Mutating a nanobody against acyl-CoA thioesterase

Target, a bacterial acyl-CoA thioesterase: MTVEANVRVLYGDTDAMGQAYHGNYLRWFETGRAEWFRSRGMSYRELESHGVFLPVVEARCFYVKPAFYDDVLTVRSSFTFEGKARLRFDYEVLKDGELLATGYTVHACVTRDRKVVKPPGYLKALLQGDDSSAKDDDDGRQGRRGDT

Starting nanobody, numbered sequentially: QVQLQESGGGLVQPGGSLRLSCAASGFTVGESLMSWVRQAPGEGREWVSYINGRSGSIYYADSVKGRFTIARDNVKNTLYLLMDSLKSDDTAVYYCARVEYPDDDSVHYYATIVWGQGTQVTVSS

The two are predicted to dock like this:
């Protein structure tokens, strides 16, 4: 499933020549990824309130063509599993149908005390889109995730 | 030697169909971001569709959504564009394109686009 988010290039995002600074693409990837989670019924903040954190362990951006001040960019974000324990998002950044950049981020799944764990079952279901009924389940099951 | 060879263009009436093919060599289509890009006379290039081989992400421009279908055959290493319900506005040269990411090449800081030679599609009553 691919989710789209729009971002406007602000003056503060650009270098002296009016071209978007390359590091901002990682922030724009984050915007797309956050909207991807939200489209699945759980914000990134809600995940963290349940004791699950998804730190980035690898990020890459491949620049095809620059963006400029006041451009409106579309960030397309798609999820896949990478092995048993890692999460991967792939991104495409477009302006008016033109490809400007691609990239990816790879994430670990960790607890509040920073131990690497496999994604809990409710997160796996959300990531695969298998169980829409689990979106209302914020009861006592949440306390058990602290044991991972 | 990365090479892209388009075929299947031609003259067609409005409402007609065409299938474009892009035979690829020197890389694996199924692991690449592969695109169809068109350019009408006097216009800029427009990404019509792409498939991201790693993510499975498929994009269609709004102007072709529901009428065009991108597909690939990994055995033949070939990309396709199935074009239905063609309109005069679809008249353009259609290019097969691959985003080529720099690997260990320190002299390239941008990804590059490898282009085929293009195939003409003309929709005329």
């Amino acid at each position: 499933m691919t989710v789209e988010a729009n971002v406007r290039v602000l003056y503060g995002d650009t270098d002296a020549m009016g071209q978007a600074y390359h590091g901002n693409y990682l922030r724009w990837f984050e915007t797309g990824r956050a909207e991807w989670f939200r489209s699945r019924g759980m914000s990134y903040r809600e995940l963290e309130s349940h004791g699950v954190f998804l730190p980035v362990v690898e990020a890459r951006c491949f620049y095809v063509k620059p963006a400029f001040y006041d451009d409106v960019l579309t960030v397309r974000s798609s999820f896949t599993f990478e092995g048993k324990a890692r999460l991967r998002f792939d991104y495409e950044v477009l302006k008016d149908g033109e490809l400007l950049a691609t990239g990816y981020t790879v994430h670990a799944c960790v607890t509040r005390d920073r131990k690497v764990v496999k994604p809990p079952g409710y997160l796996k279901a959300l990531l695969q889109g298998d169980d829409s009924s689990a979106k209302d389940d914020d009861d006592g099951r949440q306390g058990r995730r602290g044991d991972t | 030697q990365v090479q892209l060879q388009e075929s299947g263009g031609g003259l067609v009436q409005p409402g007609g169909s065409l299938r474009l093919s892009c035979a690829a060599s020197g890389f694996t289509v199924g692991e690449s971001l592969m695109s169809w890009v068109r350019q009408a006379p006097g216009e800029g290039r427009e990404w019509v569709s792409y498939i991201n081989g790693r993510s499975g992400s498929i994009y269609y421009a709004d102007s072709v959504k529901g009428r065009f279908t991108i597909a690939r055959d990994n055995v033949k290493n070939t990309l396709y564009l199935l074009m239905d319900s063609l309109k005069s506005d679809d008249t353009a040269v259609y290019y097969c394109a691959r985003v080529e990411y720099p690997d260990d090449d320190s002299v390239h800081y941008y990804a590059t686009i490898v282009w085929g030679q293009g195939t003409q599609v003309t929709v005329s009553s």

Nothing here is measured; all structures and binding effects are a model's predictions.

Problem: Binder Arg54 lies near the like-charged target Arg88, while binder Tyr101 touches target Phe62 and hydrogen-bonds to Thr102. What's the verdict on arginine 54 to tyrosine with tyrosine 101 to leucine?

Solution: Unfavourable, with weaker predicted binding, so the start remains the baseline. Tyr54 rests against target Arg88, and Leu101 keeps only Phe62. The binder shifts and its Ser57 loses a hydrogen bond to target Glu92, so repositioning may outweigh the relieved repulsion.

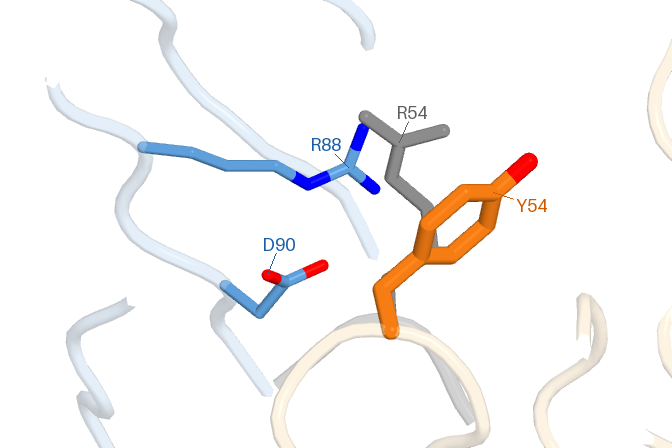
Arginine 54 (gray, overlaid on the new pose) to tyrosine (orange), beside target Arg88 and Asp90 (blue). In every panel, a dashed line is a polar contact in that particular model; a bond that most other predictions lack is treated as absent in the text.

Problem: In the binder's CDR3 loop, Tyr101 meets target Phe62 and Thr102, Tyr109 has no steady partner, and Tyr110 meets target Gln19 and Tyr63. Does changing tyrosine 101 to proline, tyrosine 109 to alanine and tyrosine 110 to arginine do anything to binding?

Solution: Yes, it strengthens predicted binding, and this variant becomes the baseline. Pro101 and Arg110 merely graze the target, while binder Ala111 gains contact with target Phe62. These contacts hardly explain the gain.

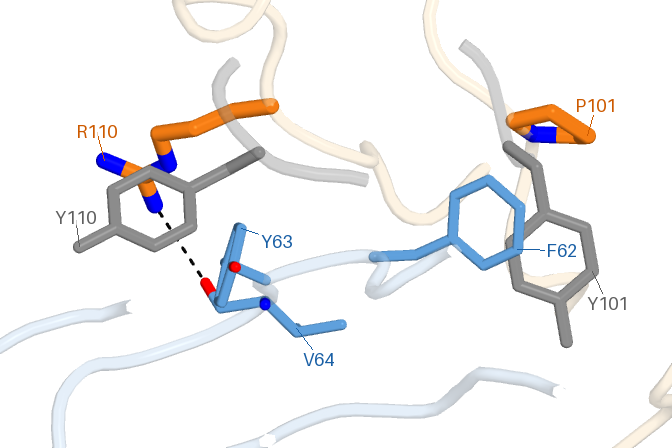
Tyrosine 110 to arginine and tyrosine 101 to proline, by target Phe62, Tyr63 and Val64.

Problem: Binder Leu33 touches target Glu92 and Thr102, Tyr50 hydrogen-bonds to target Arg76 and Glu92, and Val107 lacks lasting contacts. Should leucine 33 to isoleucine, tyrosine 50 to threonine and valine 107 to threonine go into affinity maturation?

Solution: No; they seem to undermine predicted binding severely, leaving no reliable pose. Threonine is probably too short to reach Tyr50's partners.

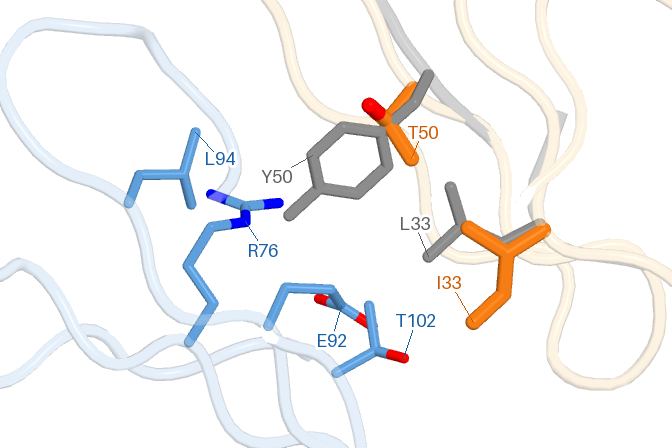
Tyrosine 50 to threonine and leucine 33 to isoleucine, near target Arg76, Glu92 and Thr102.

Problem: Binder Arg54 faces target Arg88, Arg110 brushes target Tyr63 and Val64, and Ile113 rests on that valine. Does changing arginine 54 to serine, arginine 110 to tyrosine and isoleucine 113 to tyrosine weaken the interaction?

Solution: Yes, it weakens the modelled interaction. Ser54 makes little contact, while Tyr110 and Tyr113 hydrogen-bond to target Gln19 and the Leu99 backbone. Binder Trp47 and Ala111 lose their packing against target Leu99 and Phe62, which may cost more.

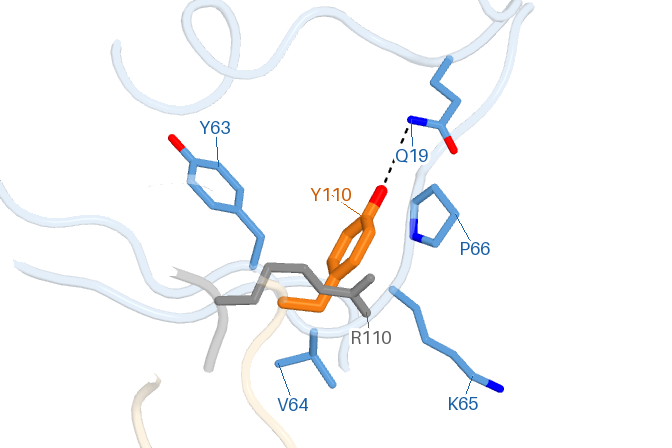
Arginine 110 to tyrosine, among target Gln19 and Tyr63 through Pro66.

Problem: Binder Ser57 hydrogen-bonds to target Thr2 and Arg76, Arg110 skims target Tyr63, and Ala111 pairs with that tyrosine's backbone. Would serine 57 to valine, arginine 110 to isoleucine and alanine 111 to serine tighten or loosen the grip?

Solution: Loosen it greatly, the model predicts, with no dependable placement. Valine lacks serine's hydrogen-bonding hydroxyl, one possible cause.

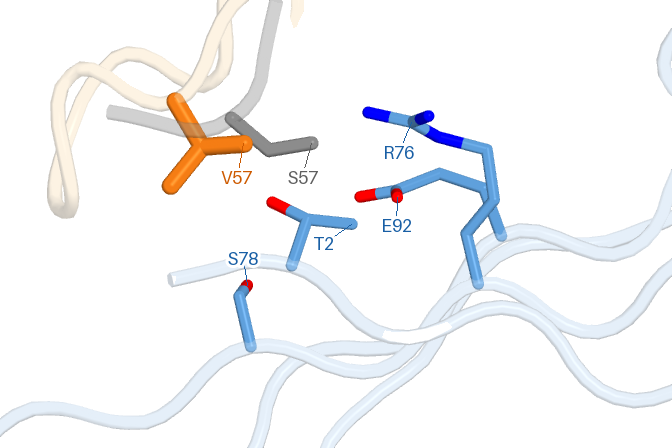
Serine 57 to valine, near target Thr2, Arg76 and Glu92.

Problem: Binder Leu33 lies against target Glu92 and Thr102, Ser57 bonds to target Thr2 and Arg76, and Pro102 touches target Phe62. Do leucine 33 to lysine, serine 57 to asparagine and proline 102 to tyrosine improve complementarity?

Solution: No, computed binding worsens sharply, and the pose becomes uncertain. Asparagine is polar too, so size may matter at 57, though the other mutations could be responsible.

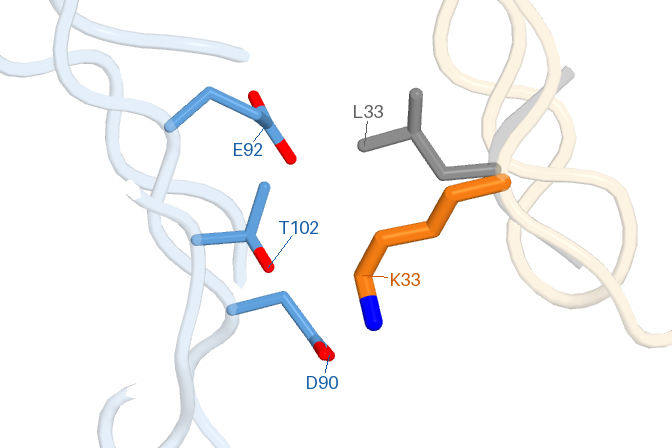
Leucine 33 to lysine, near target Asp90, Glu92 and Thr102.

Problem: Binder Ser55 sits against target Asp90, and binder Val107 has no regular partner. What's the verdict on serine 55 to arginine with valine 107 to isoleucine?

Solution: Very unfavourable, with much weaker predicted binding and no trustworthy pose. Arginine complements aspartate's charge but may be too bulky here.

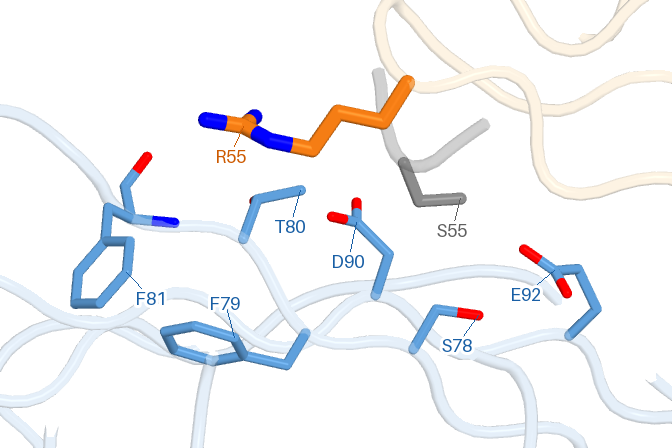
Serine 55 to arginine, near target Ser78, Thr80 and Asp90.

Problem: Binder Ser57 and the backbone of binder Ile58 both hydrogen-bond to target Arg76. Does serine 57 to leucine with isoleucine 58 to tyrosine affect binding at all?

Solution: Yes, it weakens predicted binding drastically. No convincing complex forms, perhaps because leucine puts hydrocarbon among polar partners.

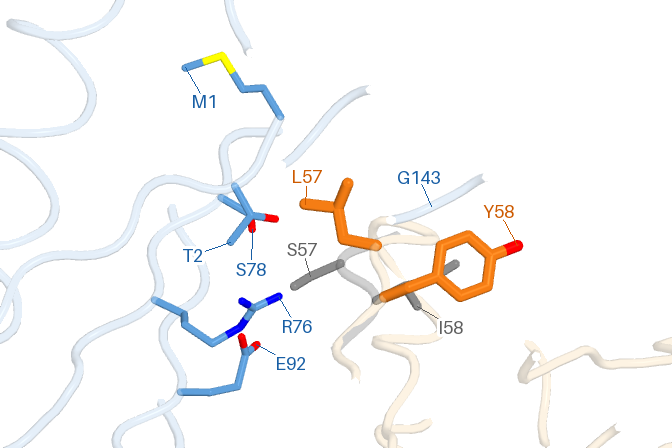
Isoleucine 58 to tyrosine and serine 57 to leucine, by target Thr2, Arg76 and Glu92.

Problem: Binder Tyr50 and Ser57 share target Arg76, and the tyrosine also contacts target Glu92 and Leu94. Should tyrosine 50 to asparagine and serine 57 to asparagine enter affinity maturation?

Solution: No; they seem to damage modelled binding badly, and the binder cannot be placed reliably. Polarity alone apparently cannot replace the original reach and shape.

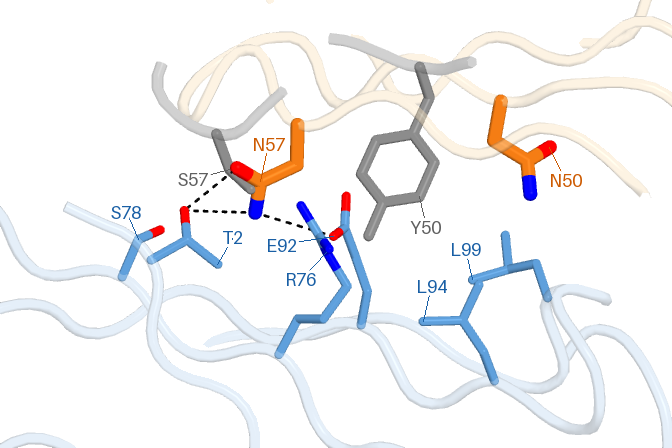
Serine 57 and tyrosine 50, each to asparagine, near target Arg76, Glu92 and Leu94.

Problem: Binder Arg54 neighbours target Arg88, and binder Ser57 bonds to target Thr2 and Arg76. Does arginine 54 to serine with serine 57 to isoleucine weaken the interaction?

Solution: Yes, the predicted interaction is far weaker, with no credible pose. Removing a charge repulsion seems not to offset losing the hydroxyl at 57.

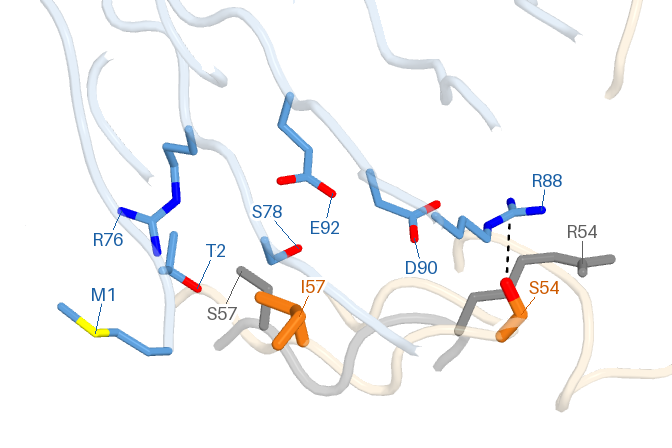
Serine 57 to isoleucine and arginine 54 to serine, near target Thr2, Arg76 and Arg88.

Problem: Binder Ser57 and Ile58 hold target Arg76, while binder Ala111 meets target Phe62 and Tyr63. Would serine 57 to tyrosine, isoleucine 58 to glycine and alanine 111 to glycine tighten or loosen the grip?

Solution: Loosen it a great deal, by prediction, leaving the pose unresolved. Tyrosine may crowd the site, and glycines may slacken backbones that make hydrogen bonds.

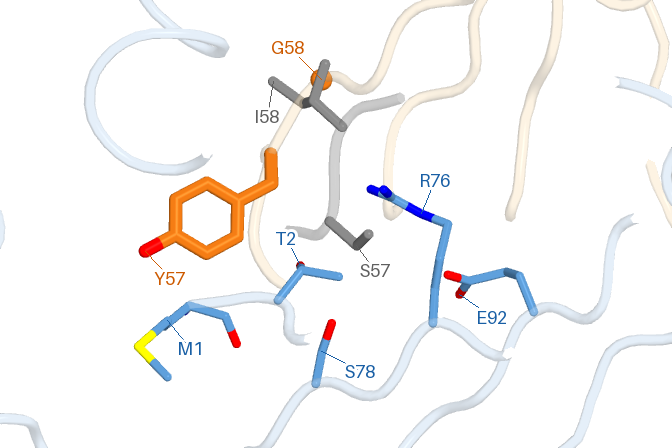
Serine 57 to tyrosine and isoleucine 58 to glycine, by target Thr2, Arg76 and Glu92.

Problem: Binder Arg54 is near target Arg88, Ser57 bonds to target Arg76, and Tyr59 covers target Arg76 and Leu94. Do arginine 54 to lysine, serine 57 to arginine and tyrosine 59 to glycine improve complementarity?

Solution: No, expected binding is far worse, without a settled pose. Arg57 probably repels target Arg76, and glycine removes a packing ring.

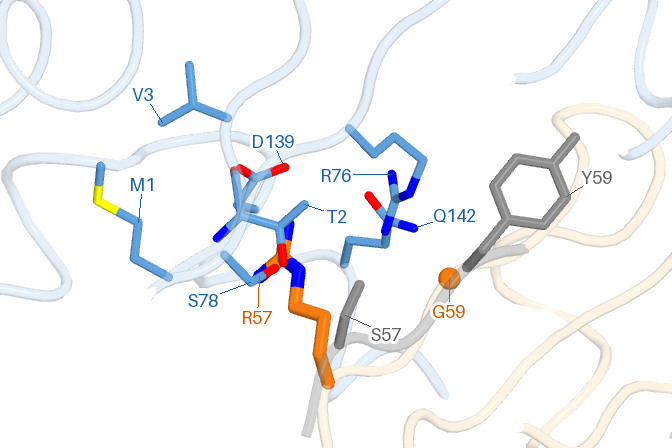
Serine 57 to arginine and tyrosine 59 to glycine, near target Thr2, Arg76 and Ser78.

Problem: Binder His108 has no stable contact, and binder Ile113 leans on target Val64. What's the verdict on histidine 108 to phenylalanine with isoleucine 113 to leucine?

Solution: Favourable: predicted binding improves, making this the baseline. Leu113 keeps target Val64, and Phe108 nestles among target His22, Gly23, Leu26, Cys61 and Tyr63. Binder Ser106, Val107 and Ala109 gain backbone hydrogen bonds to target Arg60 or Cys61. The nonpolar ring plausibly anchors the loop along this strand, though neither mutation is tested alone.

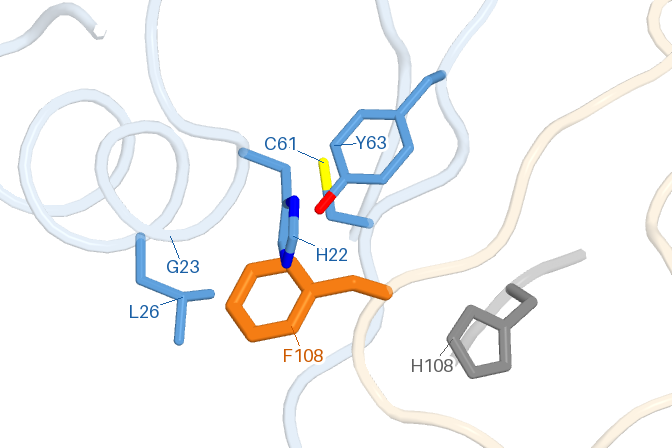
Histidine 108 to phenylalanine, with target His22, Gly23, Leu26, Cys61 and Tyr63.

Problem: Binder Leu33 touches target Glu92 and Thr102, while binder Ser106 and Ala109 bond through their backbones to the target strand. Do leucine 33 to phenylalanine, serine 106 to glycine and alanine 109 to valine do anything to binding?

Solution: Not really; the prediction is about neutral, and the baseline stays. Phe33 adds contact with target Leu99. The backbone bonds persist, presumably because they need no particular side chain.

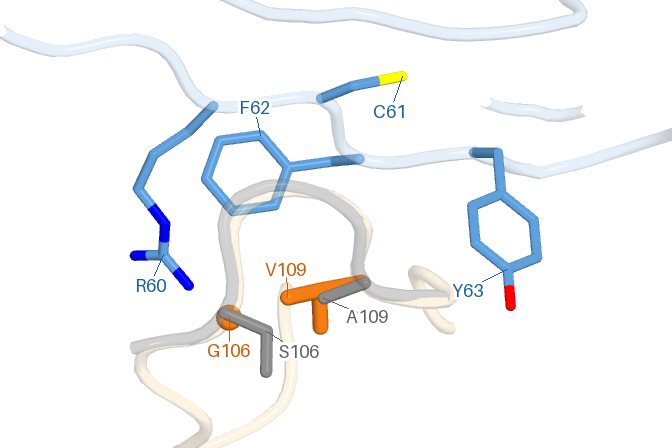
Alanine 109 to valine and serine 106 to glycine, along target Arg60 through Tyr63.

Problem: Binder Leu33 contacts target Glu92 and Thr102, and binder Leu113 contacts target Val64. Should leucine 33 to tyrosine and leucine 113 to isoleucine go into affinity maturation?

Solution: No; they seem to undermine computed binding heavily. Both positions keep their partners, so the contacts leave the drop unexplained.

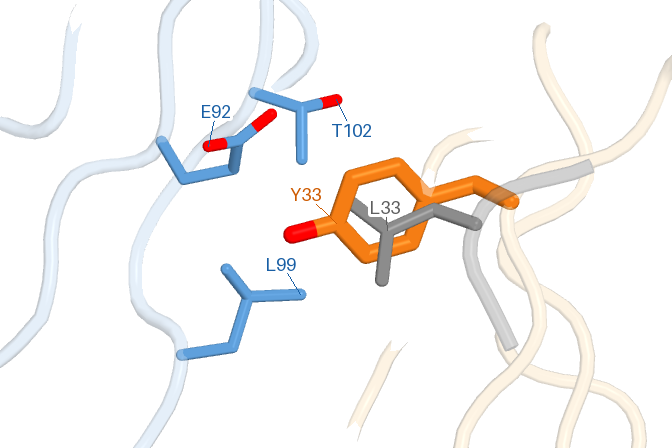
Leucine 33 to tyrosine, near target Glu92, Leu99 and Thr102.

Problem: Binder Ser55 touches target Asp90, while binder Asp105 and Arg110 graze target Arg60 and Tyr63. Do serine 55 to isoleucine, aspartate 105 to glutamate and arginine 110 to glycine weaken the interaction?

Solution: Yes, the modelled interaction weakens greatly. Glu105 and Gly110 remain marginal, and Ile55 adds contact with target Thr80. The binder moves, and its Ser57 loses bonds to target Arg76 and Glu92, suggesting that bulk at 55 displaces the loop.

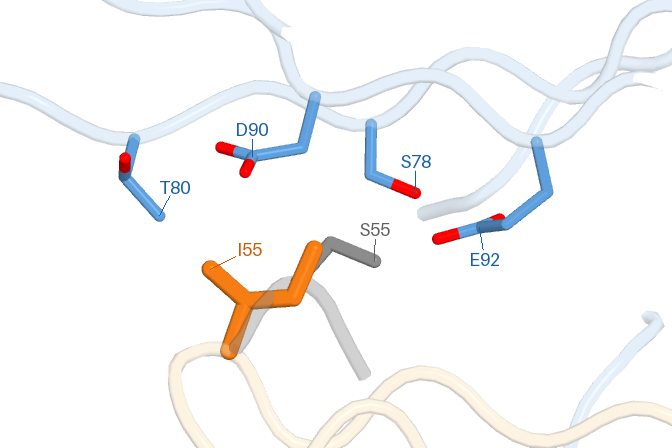
Serine 55 to isoleucine, near target Thr80, Asp90 and Glu92.

The best design carries Pro101, Phe108, Ala109, Arg110 and Leu113. It has a confidently modelled interface and is predicted to bind far better than the start.

Its sequence: QVQLQESGGGLVQPGGSLRLSCAASGFTVGESLMSWVRQAPGEGREWVSYINGRSGSIYYADSVKGRFTIARDNVKNTLYLLMDSLKSDDTAVYYCARVEPPDDDSVFARATLVWGQGTQVTVSS

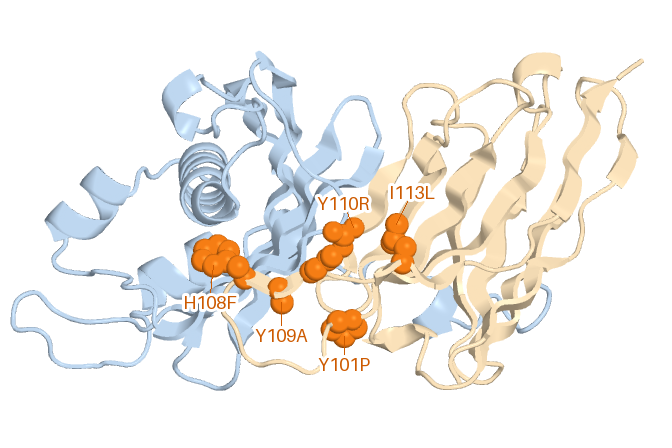
The final complex, with the target pale blue, the binder pale orange and mutated side chains as orange spheres.

The predictions favor preserving the binder's CDR2 network around target Arg76 and Glu92: tyrosines at 50 and 59, polar Asn52, and small serines at 55 and 57. Nearby, binder Leu33 and Trp47 supply nonpolar packing. In CDR3 they favor a nonpolar ring at 108, leucine at 113 against target Val64, and a backbone that pairs with target Cys61 and Tyr63 through binder positions 107, 109 and 111. They argue against enlarging Ser55 or Ser57, shortening Tyr50, or combining Tyr33 with Ile113, although every such warning comes from mutations made together.